# Shaping a minibinder for a DUF1836 protein

The binder covers a patch of helix and loop on a DUF1836 domain-containing protein from Eubacteriales, where nonpolar side chains lie among acidic, basic and other polar ones.

Target sequence: MNELMDLKERMEHERPAQWHELPDIALYMDQIIAYMPRQLIRFDDREALTSAMVNNYIKDGLVPRAAGKRYGPIHLGYLTAVCALKKVLSVRDIGILLRAAEERNKTPEELYQYFCGALDQALSDTAAAIDADAGREDLARMALDLALRSYADQLACARILDILQPSGEEHPKKAKK

Starting minibinder, 71 residues: MSEAERRRARVHEYLEVLLEAKGKTIDDLKAEWRESEDGDLDAFMEEILDELLVDEEYREEFKAVMEEILQ

Folding the sequences together gives this model.
């Protein structure tokens, strides 16, 4: 089907900007909001990023605070990762991952490069599993298969995150600047 | 493609983003220049970059791209 071919092609080719391609011109909030649609594959405008969402991510310690109301590659890198991960992880769980990476002395650039590489592999693997020649009668089975793969991955991910930080533990709110 | 050409393409994209944040397009920018009667391109570009909040250190890169667009 044409719709499956479009889906497969977008998953094969659409990727966030590389680290050195991220805007380095000191953007304001409305400008990063205008930039972010370029970073992740979108099928629905209801997924649009808002300033309220960005401010919440900063308050929750997931994205560093602006420097004089300006944002650069470090902020855009974290924001890209948060926007993707928020679809499958809680704020708490994203925080666990960020703290673990910082405890290992990873720079924002190193984290973003790893994120981009892992995302590329994940999107490529899913695209390879899409049969673009499938008909309408196969769509429900294809969606179920993907949903069950997602369930299995999330089950393992949730257990690993609990090993990293057992439920019921509290950590001081992280200040990112 | 050279490194300079890649940077110029990125700055062109950033100009589009900055305009989009103001609800404008490259075509809107061209129309505004055509409607300007003073003919001072540098002054026009500086006024646009003031509206787009572009910091001083980046202005020459943006002007180079804008000159290509507005020729």
């Amino acid at each position: 089907m044409n719709e499956l071919m479009d889906l497969k092609e977008r998953m094969e080719h659409e990727r966030p900007a590389q680290w050195h391609e991220l805007p380095d011109i000191a953007l304001y909030m409305d400008q990063i909001i205008a930039y972010m649609p370029r970073q992740l594959i979108r099928f629905d405008d209801r997924e649009a990023l808002t300033s309220a969402m960005v401010n919440n991510y900063i308050k929750d310690g997931l994205v560093p605070r602006a420097a004089g109301k300006r944002y650069g590659p470090i902020h855009l890198g974290y924001l890209t990762a948060v926007c993707a991960l928020k679809k499958v992880l809680s704020v708490r769980d994203i925080g666990i991952l960020l703290r673990a990476a910082e405890e290992r002395n990873k720079t924002p650039e190193e984290l973003y490069q790893y994120f981009c590489g892992a995302l590329d592999q994940a999107l490529s693997d899913t695209a390879a599993a899409i049969d673009a020649d499938a008909g309408r009668e196969d769509l429900a089975r294809m969606a179920l298969d993907l949903a069950l793969r997602s369930y299995a991955d999330q089950l393992a991910c949730a257990r690993i995150l609990d090993i990293l930080q057992p439920s019921g533990e509290e950590h001081p709110k992280k200040a990112k600047k | 493609m050279s490194e300079a050409e890649r940077r110029r393409a990125r700055v062109h994209e950033y100009l589009e983003v900055l305009l989009e944040a103001k609800g404008k397009t490259i075509d809107d920018l061209k129309a505004e220049w055509r409607e300007s009667e003073d003919g001072d391109l540098d002054a026009f570009m500086e006024e646009i970059l003031d509206e787009l909040l572009v910091d001083e250190e980046y202005r020459e890169e943006f002007k180079a791209v804008m000159e290509e667009i507005l020729q």

Every structure and binding effect described here is computed, not measured. Each candidate adds one or more mutations to the baseline, the best design so far. Mutations always refer to the binder.

## 1. R7W/A21L

In binder helix 1, R7 forms a salt bridge with target D24, and A21 rests against target Q31. What happens when both become larger and nonpolar?

Result: Predicted binding is far weaker, and the starting design remains the baseline. No reliable bound arrangement emerges. A lost charge pair or crowding near target Q31 could be responsible, but the two cannot be separated.

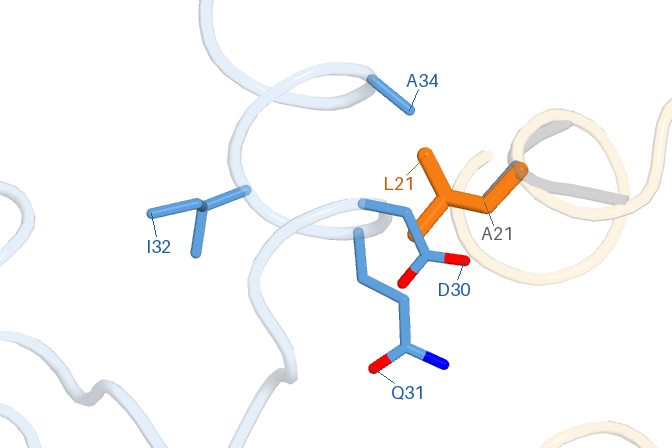
A21L is laid onto the earlier design's pose near target D30, Q31, I32 and A34, with the old side chain gray, the new one orange and target residues blue. Dashes in these pictures mark polar contacts in a single prediction; the text goes by what most predictions agree on, which may be fewer bonds.

## 2. Y14G/L52Y

Y14, in binder helix 1, lies against target P23 and I25 and hydrogen-bonds to the backbone of target E21. In helix 3, the backbone of L52 hydrogen-bonds to target Q31. How do glycine and tyrosine fare in their places?

Result: The pair is expected to hurt greatly and is dropped. The binder cannot be placed with confidence. Glycine removes an interface ring and tends to loosen helices, though L52Y may also contribute.

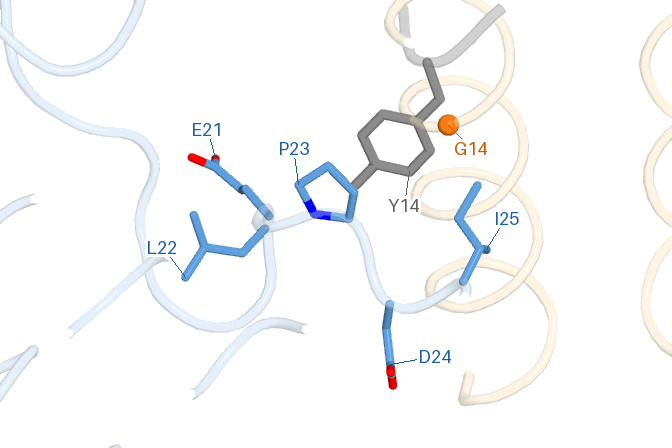
Y14G is shown with target E21, L22, P23, D24 and I25.

## 3. L52F

Binder L52 reaches target Q31 through a backbone hydrogen bond. Does changing its side chain to phenylalanine matter?

Result: This candidate is predicted to bind better and becomes the baseline. F52 makes the same backbone bond, so the contacts do not explain the gain. A larger nonpolar side chain may steady this part of helix 3.

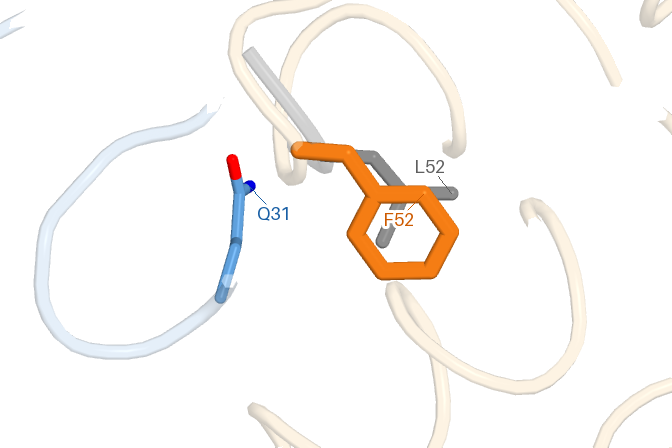
L52F appears beside target Q31.

## 4. Y58H

Y58, in binder helix 4, touches target I25 and hydrogen-bonds to the backbone of target D24. What does the smaller ring of histidine do here?

Result: Predicted binding is about the same, so the baseline keeps Y58. Histidine holds the contact with target I25 but loses the hydrogen bond, suggesting that this bond adds little.

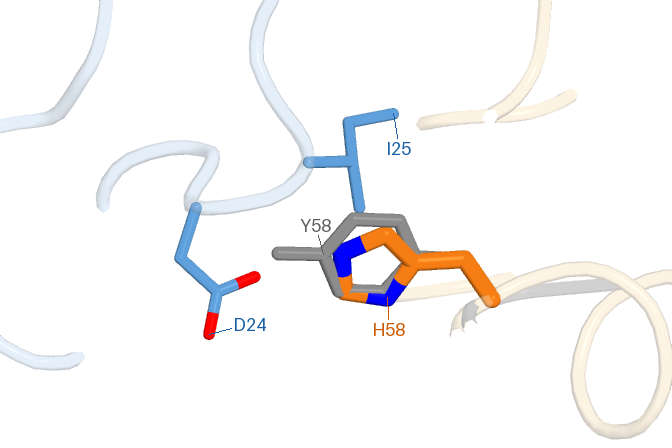
Y58H is drawn with target D24 and I25.

## 5. R10L/Y58F

R10, in binder helix 1, leans on target E21, while binder Y58 meets target D24 and I25. What follows from removing the charge of one and the hydroxyl of the other?

Result: These mutations are expected to reduce affinity sharply, and neither is kept. The modelled complex is too uncertain to read contacts from. Since histidine gave up the bond to target D24 harmlessly, that loss alone seems an unlikely cause.

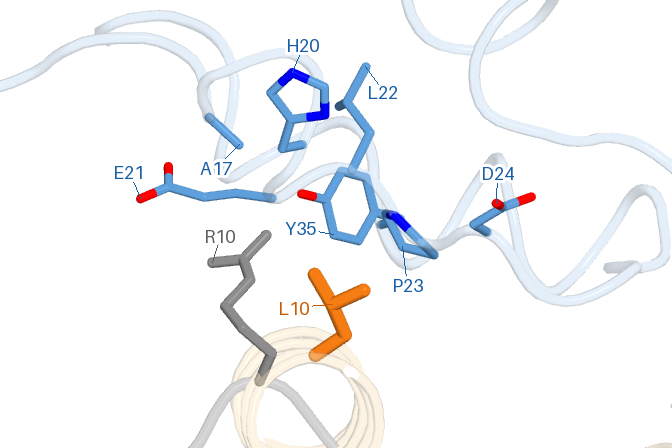
R10L is shown among target A17, H20, E21, L22, P23, D24 and Y35.

## 6. A21N

In the baseline, the small binder residue A21 fits against target D30 and Q31. How does asparagine suit these polar neighbors?

Result: The candidate is predicted to bind far worse, so alanine stays. N21 hydrogen-bonds to target D30 and touches target A34, and the backbone of binder L53 gains a bond to target R70. However, target R38 loses its packing with binder E13 and its salt bridge with binder E16. The larger residue probably shifts helix 1, costing more than the new bonds return.

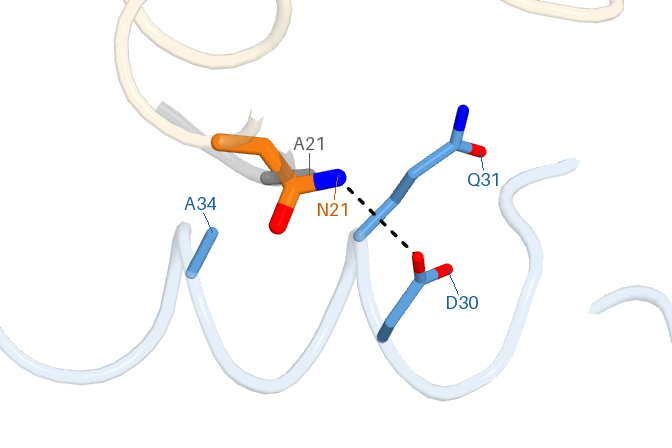
A21N appears with target D30, Q31 and A34.

## 7. Y14F/L53F

Binder Y14 now hydrogen-bonds to the backbones of target E21 and L22, besides covering P23 and I25. L53, in a binder loop, touches target Y28. What if both become phenylalanine?

Result: Predicted binding is weaker, and the baseline stands. F14 contacts target L22, P23 and I25 without the hydrogen bonds. F53 still meets target Y28 and adds a backbone bond to target R70, while binder R10 gains a bond to the backbone of target H20. Losing the hydroxyl without enlarging the ring may be the cost, but F53 could share the blame.

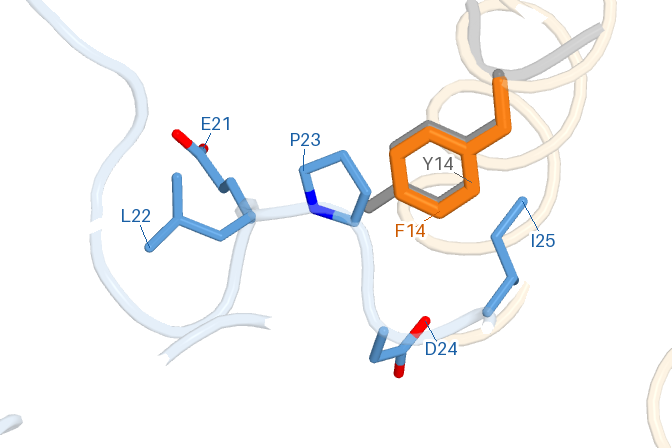
Y14F is drawn beside target E21, L22, P23, D24 and I25.

## 8. F52S

Binder F52 bonds to target Q31 through backbone atoms that serine also has. How does this small polar residue compare?

Result: Serine is expected to hurt severely, and F52 is retained. No dependable binding position is found. With phenylalanine ahead of leucine and serine far behind, nonpolar bulk here probably supports the shape that presents the backbone to the target.

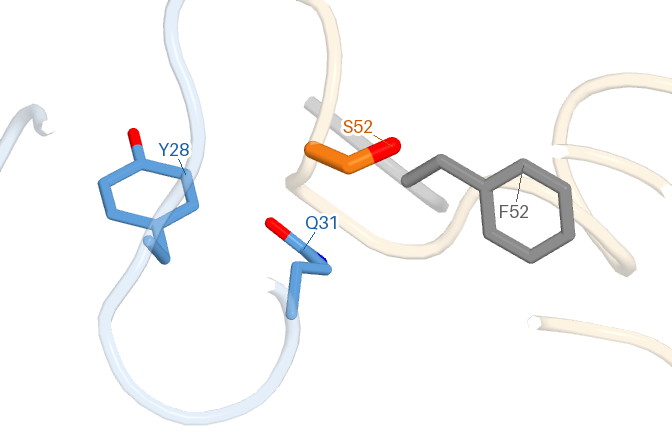
F52S is shown near target Y28 and Q31.

## 9. R10L/Y14W

Binder R10 contacts target E21. One helical turn along, Y14 covers target P23 and I25 and bonds to the neighboring target backbone. What do leucine and tryptophan do together?

Result: Predicted binding is stronger, and both mutations enter the baseline. L10 still touches target E21, while W14 lies across target L22, P23 and I25 without tyrosine's hydrogen bonds. The broader ring may compensate by covering this nonpolar patch better, although neither mutation is tested alone. R10L also appeared in candidate 5, so a pair's outcome can say little about one member.

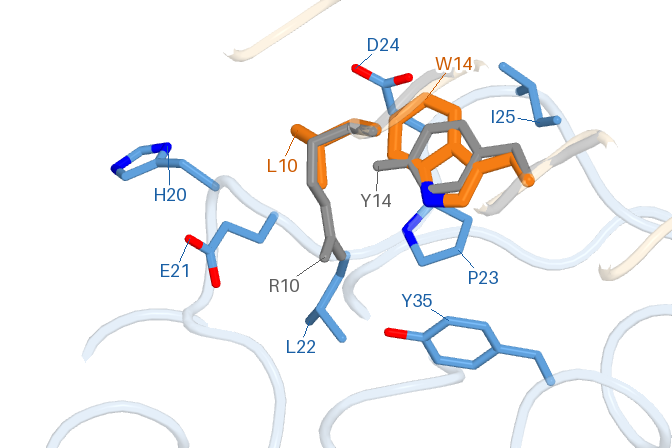
Y14W and R10L appear with target H20, E21, L22, P23, D24, I25 and Y35.

## 10. S2T/T25N

S2 and T25 sit in binder loops and make no lasting contact with the target. Do conservative polar swaps there change anything?

Result: Expected affinity is essentially unchanged, and neither is adopted. The new residues also stay clear of the target. Binder A21 loses its contact with target D30, apparently at little cost.

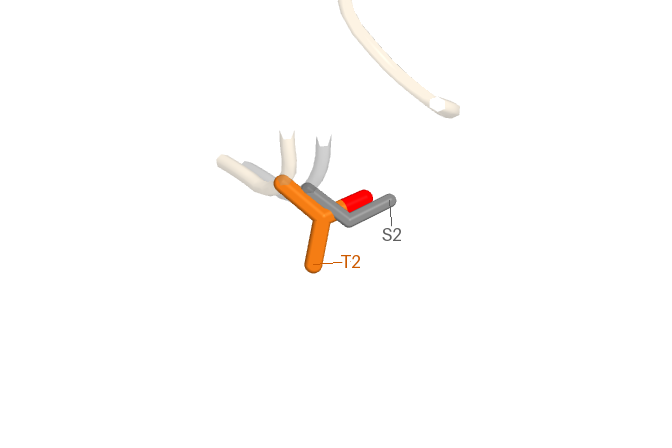
S2T is shown with no target residue close enough to draw.

## 11. L10K

Binder L10 rests against the acidic target residue E21. How does a positively charged lysine perform there?

Result: Lysine is predicted to bind worse, so leucine remains. K10 touches target E21 but forms no salt bridge, as was true of arginine. The position seems to reward nonpolar packing more than an opposite charge.

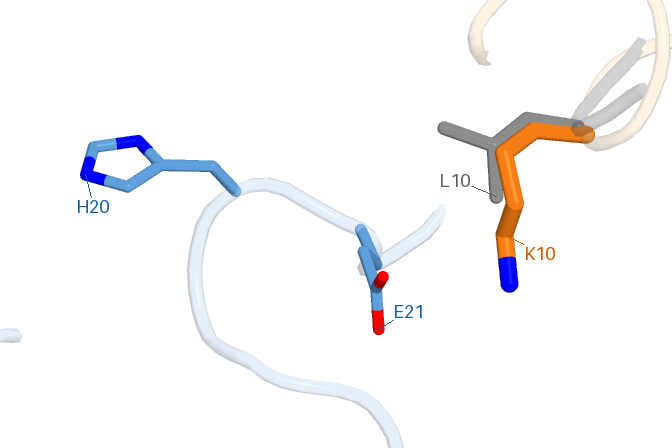
L10K is drawn with target H20 and E21.

## 12. E32M

E32, in binder helix 2, has no stable partner on the target. What comes of trading its charge for methionine?

Result: Predicted binding holds about level, and the baseline keeps E32. Methionine does not engage the target either, which probably explains the lack of effect.

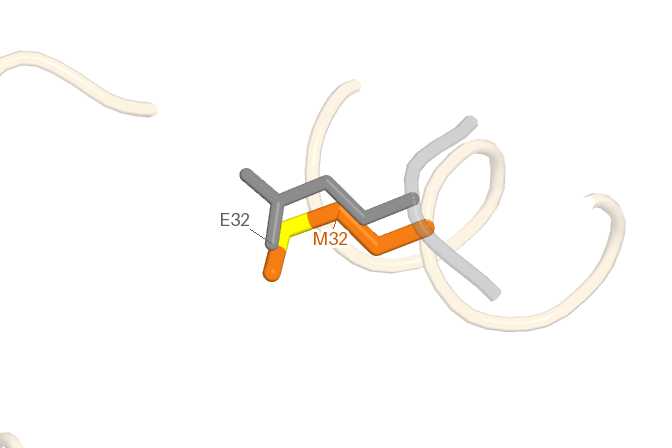
E32M appears without target residues, as none is near enough.

## 13. W14L/D55E

Binder W14 spans target L22, P23 and I25, and D55, in a binder loop, forms a salt bridge with target R70. What happens when the first shrinks and the second lengthens?

Result: The combination is expected to reduce affinity greatly and is discarded. E55 keeps the salt bridge, but L14 reaches only target P23 and I25, and binder F52 loses its bond to target Q31. Thinner coverage at position 14 is a plausible cause, though the longer acid could also displace the loop.

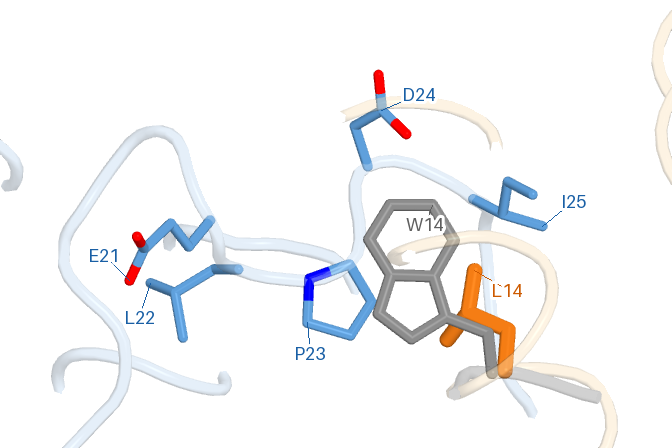
W14L is shown beside target E21, L22, P23, D24 and I25.

## 14. L18Y

L18, in binder helix 1, sits against target Q31. How does tyrosine, with more surface and a hydroxyl, fit this spot?

Result: Predicted binding is much weaker, and L18 stays. There is no trustworthy model of the complex to inspect, but the long, rigid ring may be too large for the space.

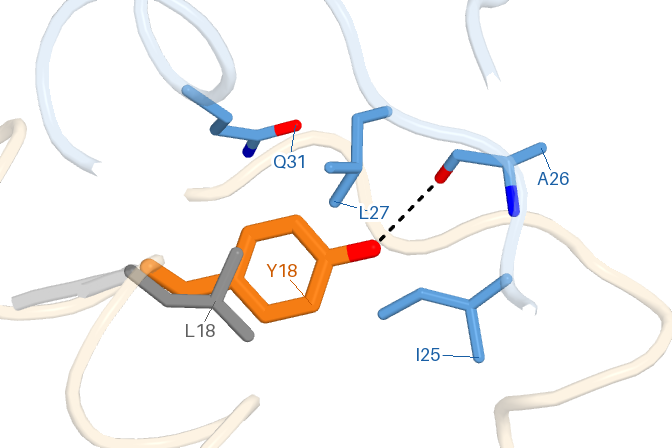
L18Y is drawn among target I25, A26, L27 and Q31.

## 15. L53G/Y58H

Binder loop residue L53 touches target Y28, while binder Y58 contacts target I25 and the backbone of D24. What is the effect of making both smaller?

Result: The pair is expected to enhance affinity and is carried into the baseline. G53 gives up target Y28 and makes a backbone hydrogen bond to target R70, while H58 keeps only target I25. Y58H was neutral on an earlier baseline, which hints that glycine contributes, perhaps by letting the loop settle. The R70 bond alone is no guarantee, since candidates 6 and 7 also had it.

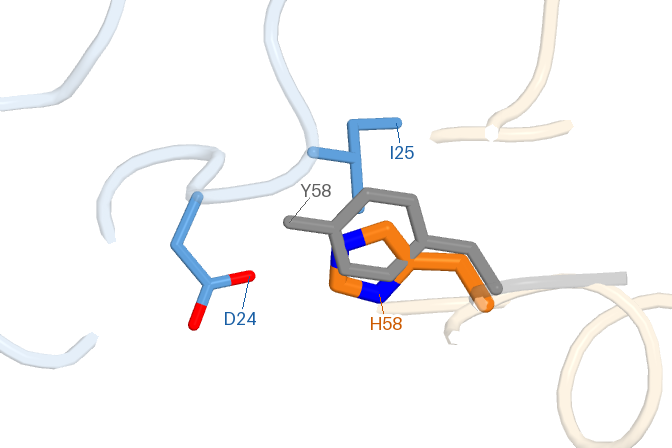
Y58H appears next to target D24 and I25.

## 16. E20Q

E20, in binder helix 1, forms a salt bridge with target R38. What changes with glutamine, similar in shape but uncharged?

Result: The candidate is predicted to bind about equally well, and E20 is kept. Q20 loses the salt bridge and rests on target A34. Binder E13 and E16 also pair with target R38, which may make a third acid dispensable.

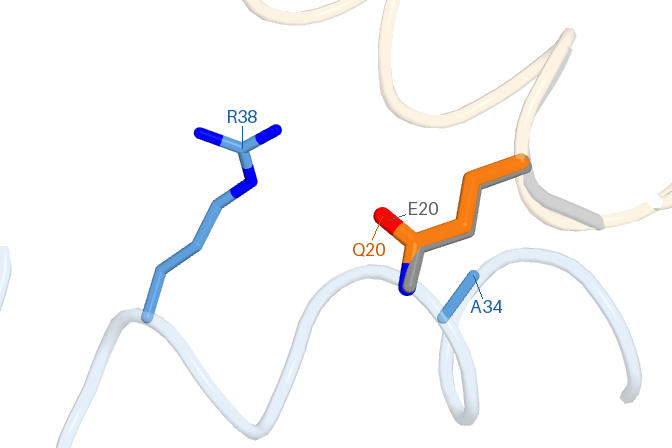
E20Q is shown with target A34 and R38.

## What this target wants from a binder

The best design is candidate 15, which carries R10L/Y14W/L52F/L53G/Y58H. It is predicted to bind far better than the start, with a confidently modelled interface.

Final sequence: MSEAERRRALVHEWLEVLLEAKGKTIDDLKAEWRESEDGDLDAFMEEILDEFGVDEEHREEFKAVMEEILQ

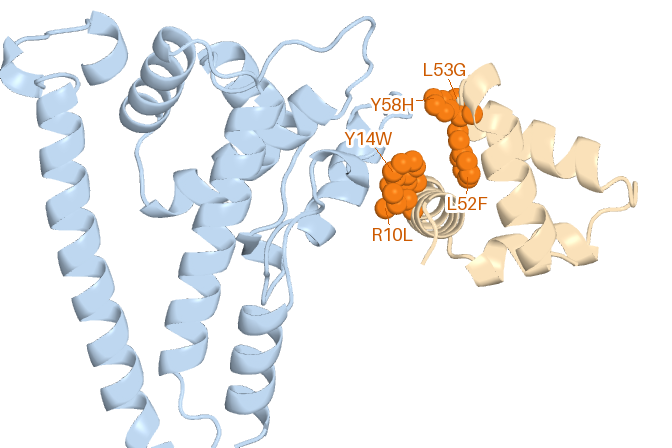
The whole final complex is shown with the target pale blue, the binder pale orange and the side chains that differ from the start as orange spheres.

Along binder helix 1, the predictions favor a broad aromatic ring at position 14 over target L22, P23 and I25, together with leucine at 10. Compact nonpolar residues follow: V17 against target A34, Y35 and R38, and L18 and A21 against target Q31. Charge pairs flank them, with binder R7 meeting target D24 and binder E13, E16 and E20 surrounding target R38, although E20 can lose its charge.

Further along the binder, they favor phenylalanine at 52 and glycine at 53, the latter tested only alongside H58. The backbones at 52 and 53 bond to target Q31 and R70 respectively. An acid at 55 also pairs with target R70, and rings at 58 and 62 cover target I25.

The predictions argue against tyrosine at 18, asparagine at 21, serine at 52 and lysine at 10. Smaller residues at 14 also look unfavorable, though they were only tried in pairs. Overall, a close fit appears to count for more on this surface than an added hydrogen bond.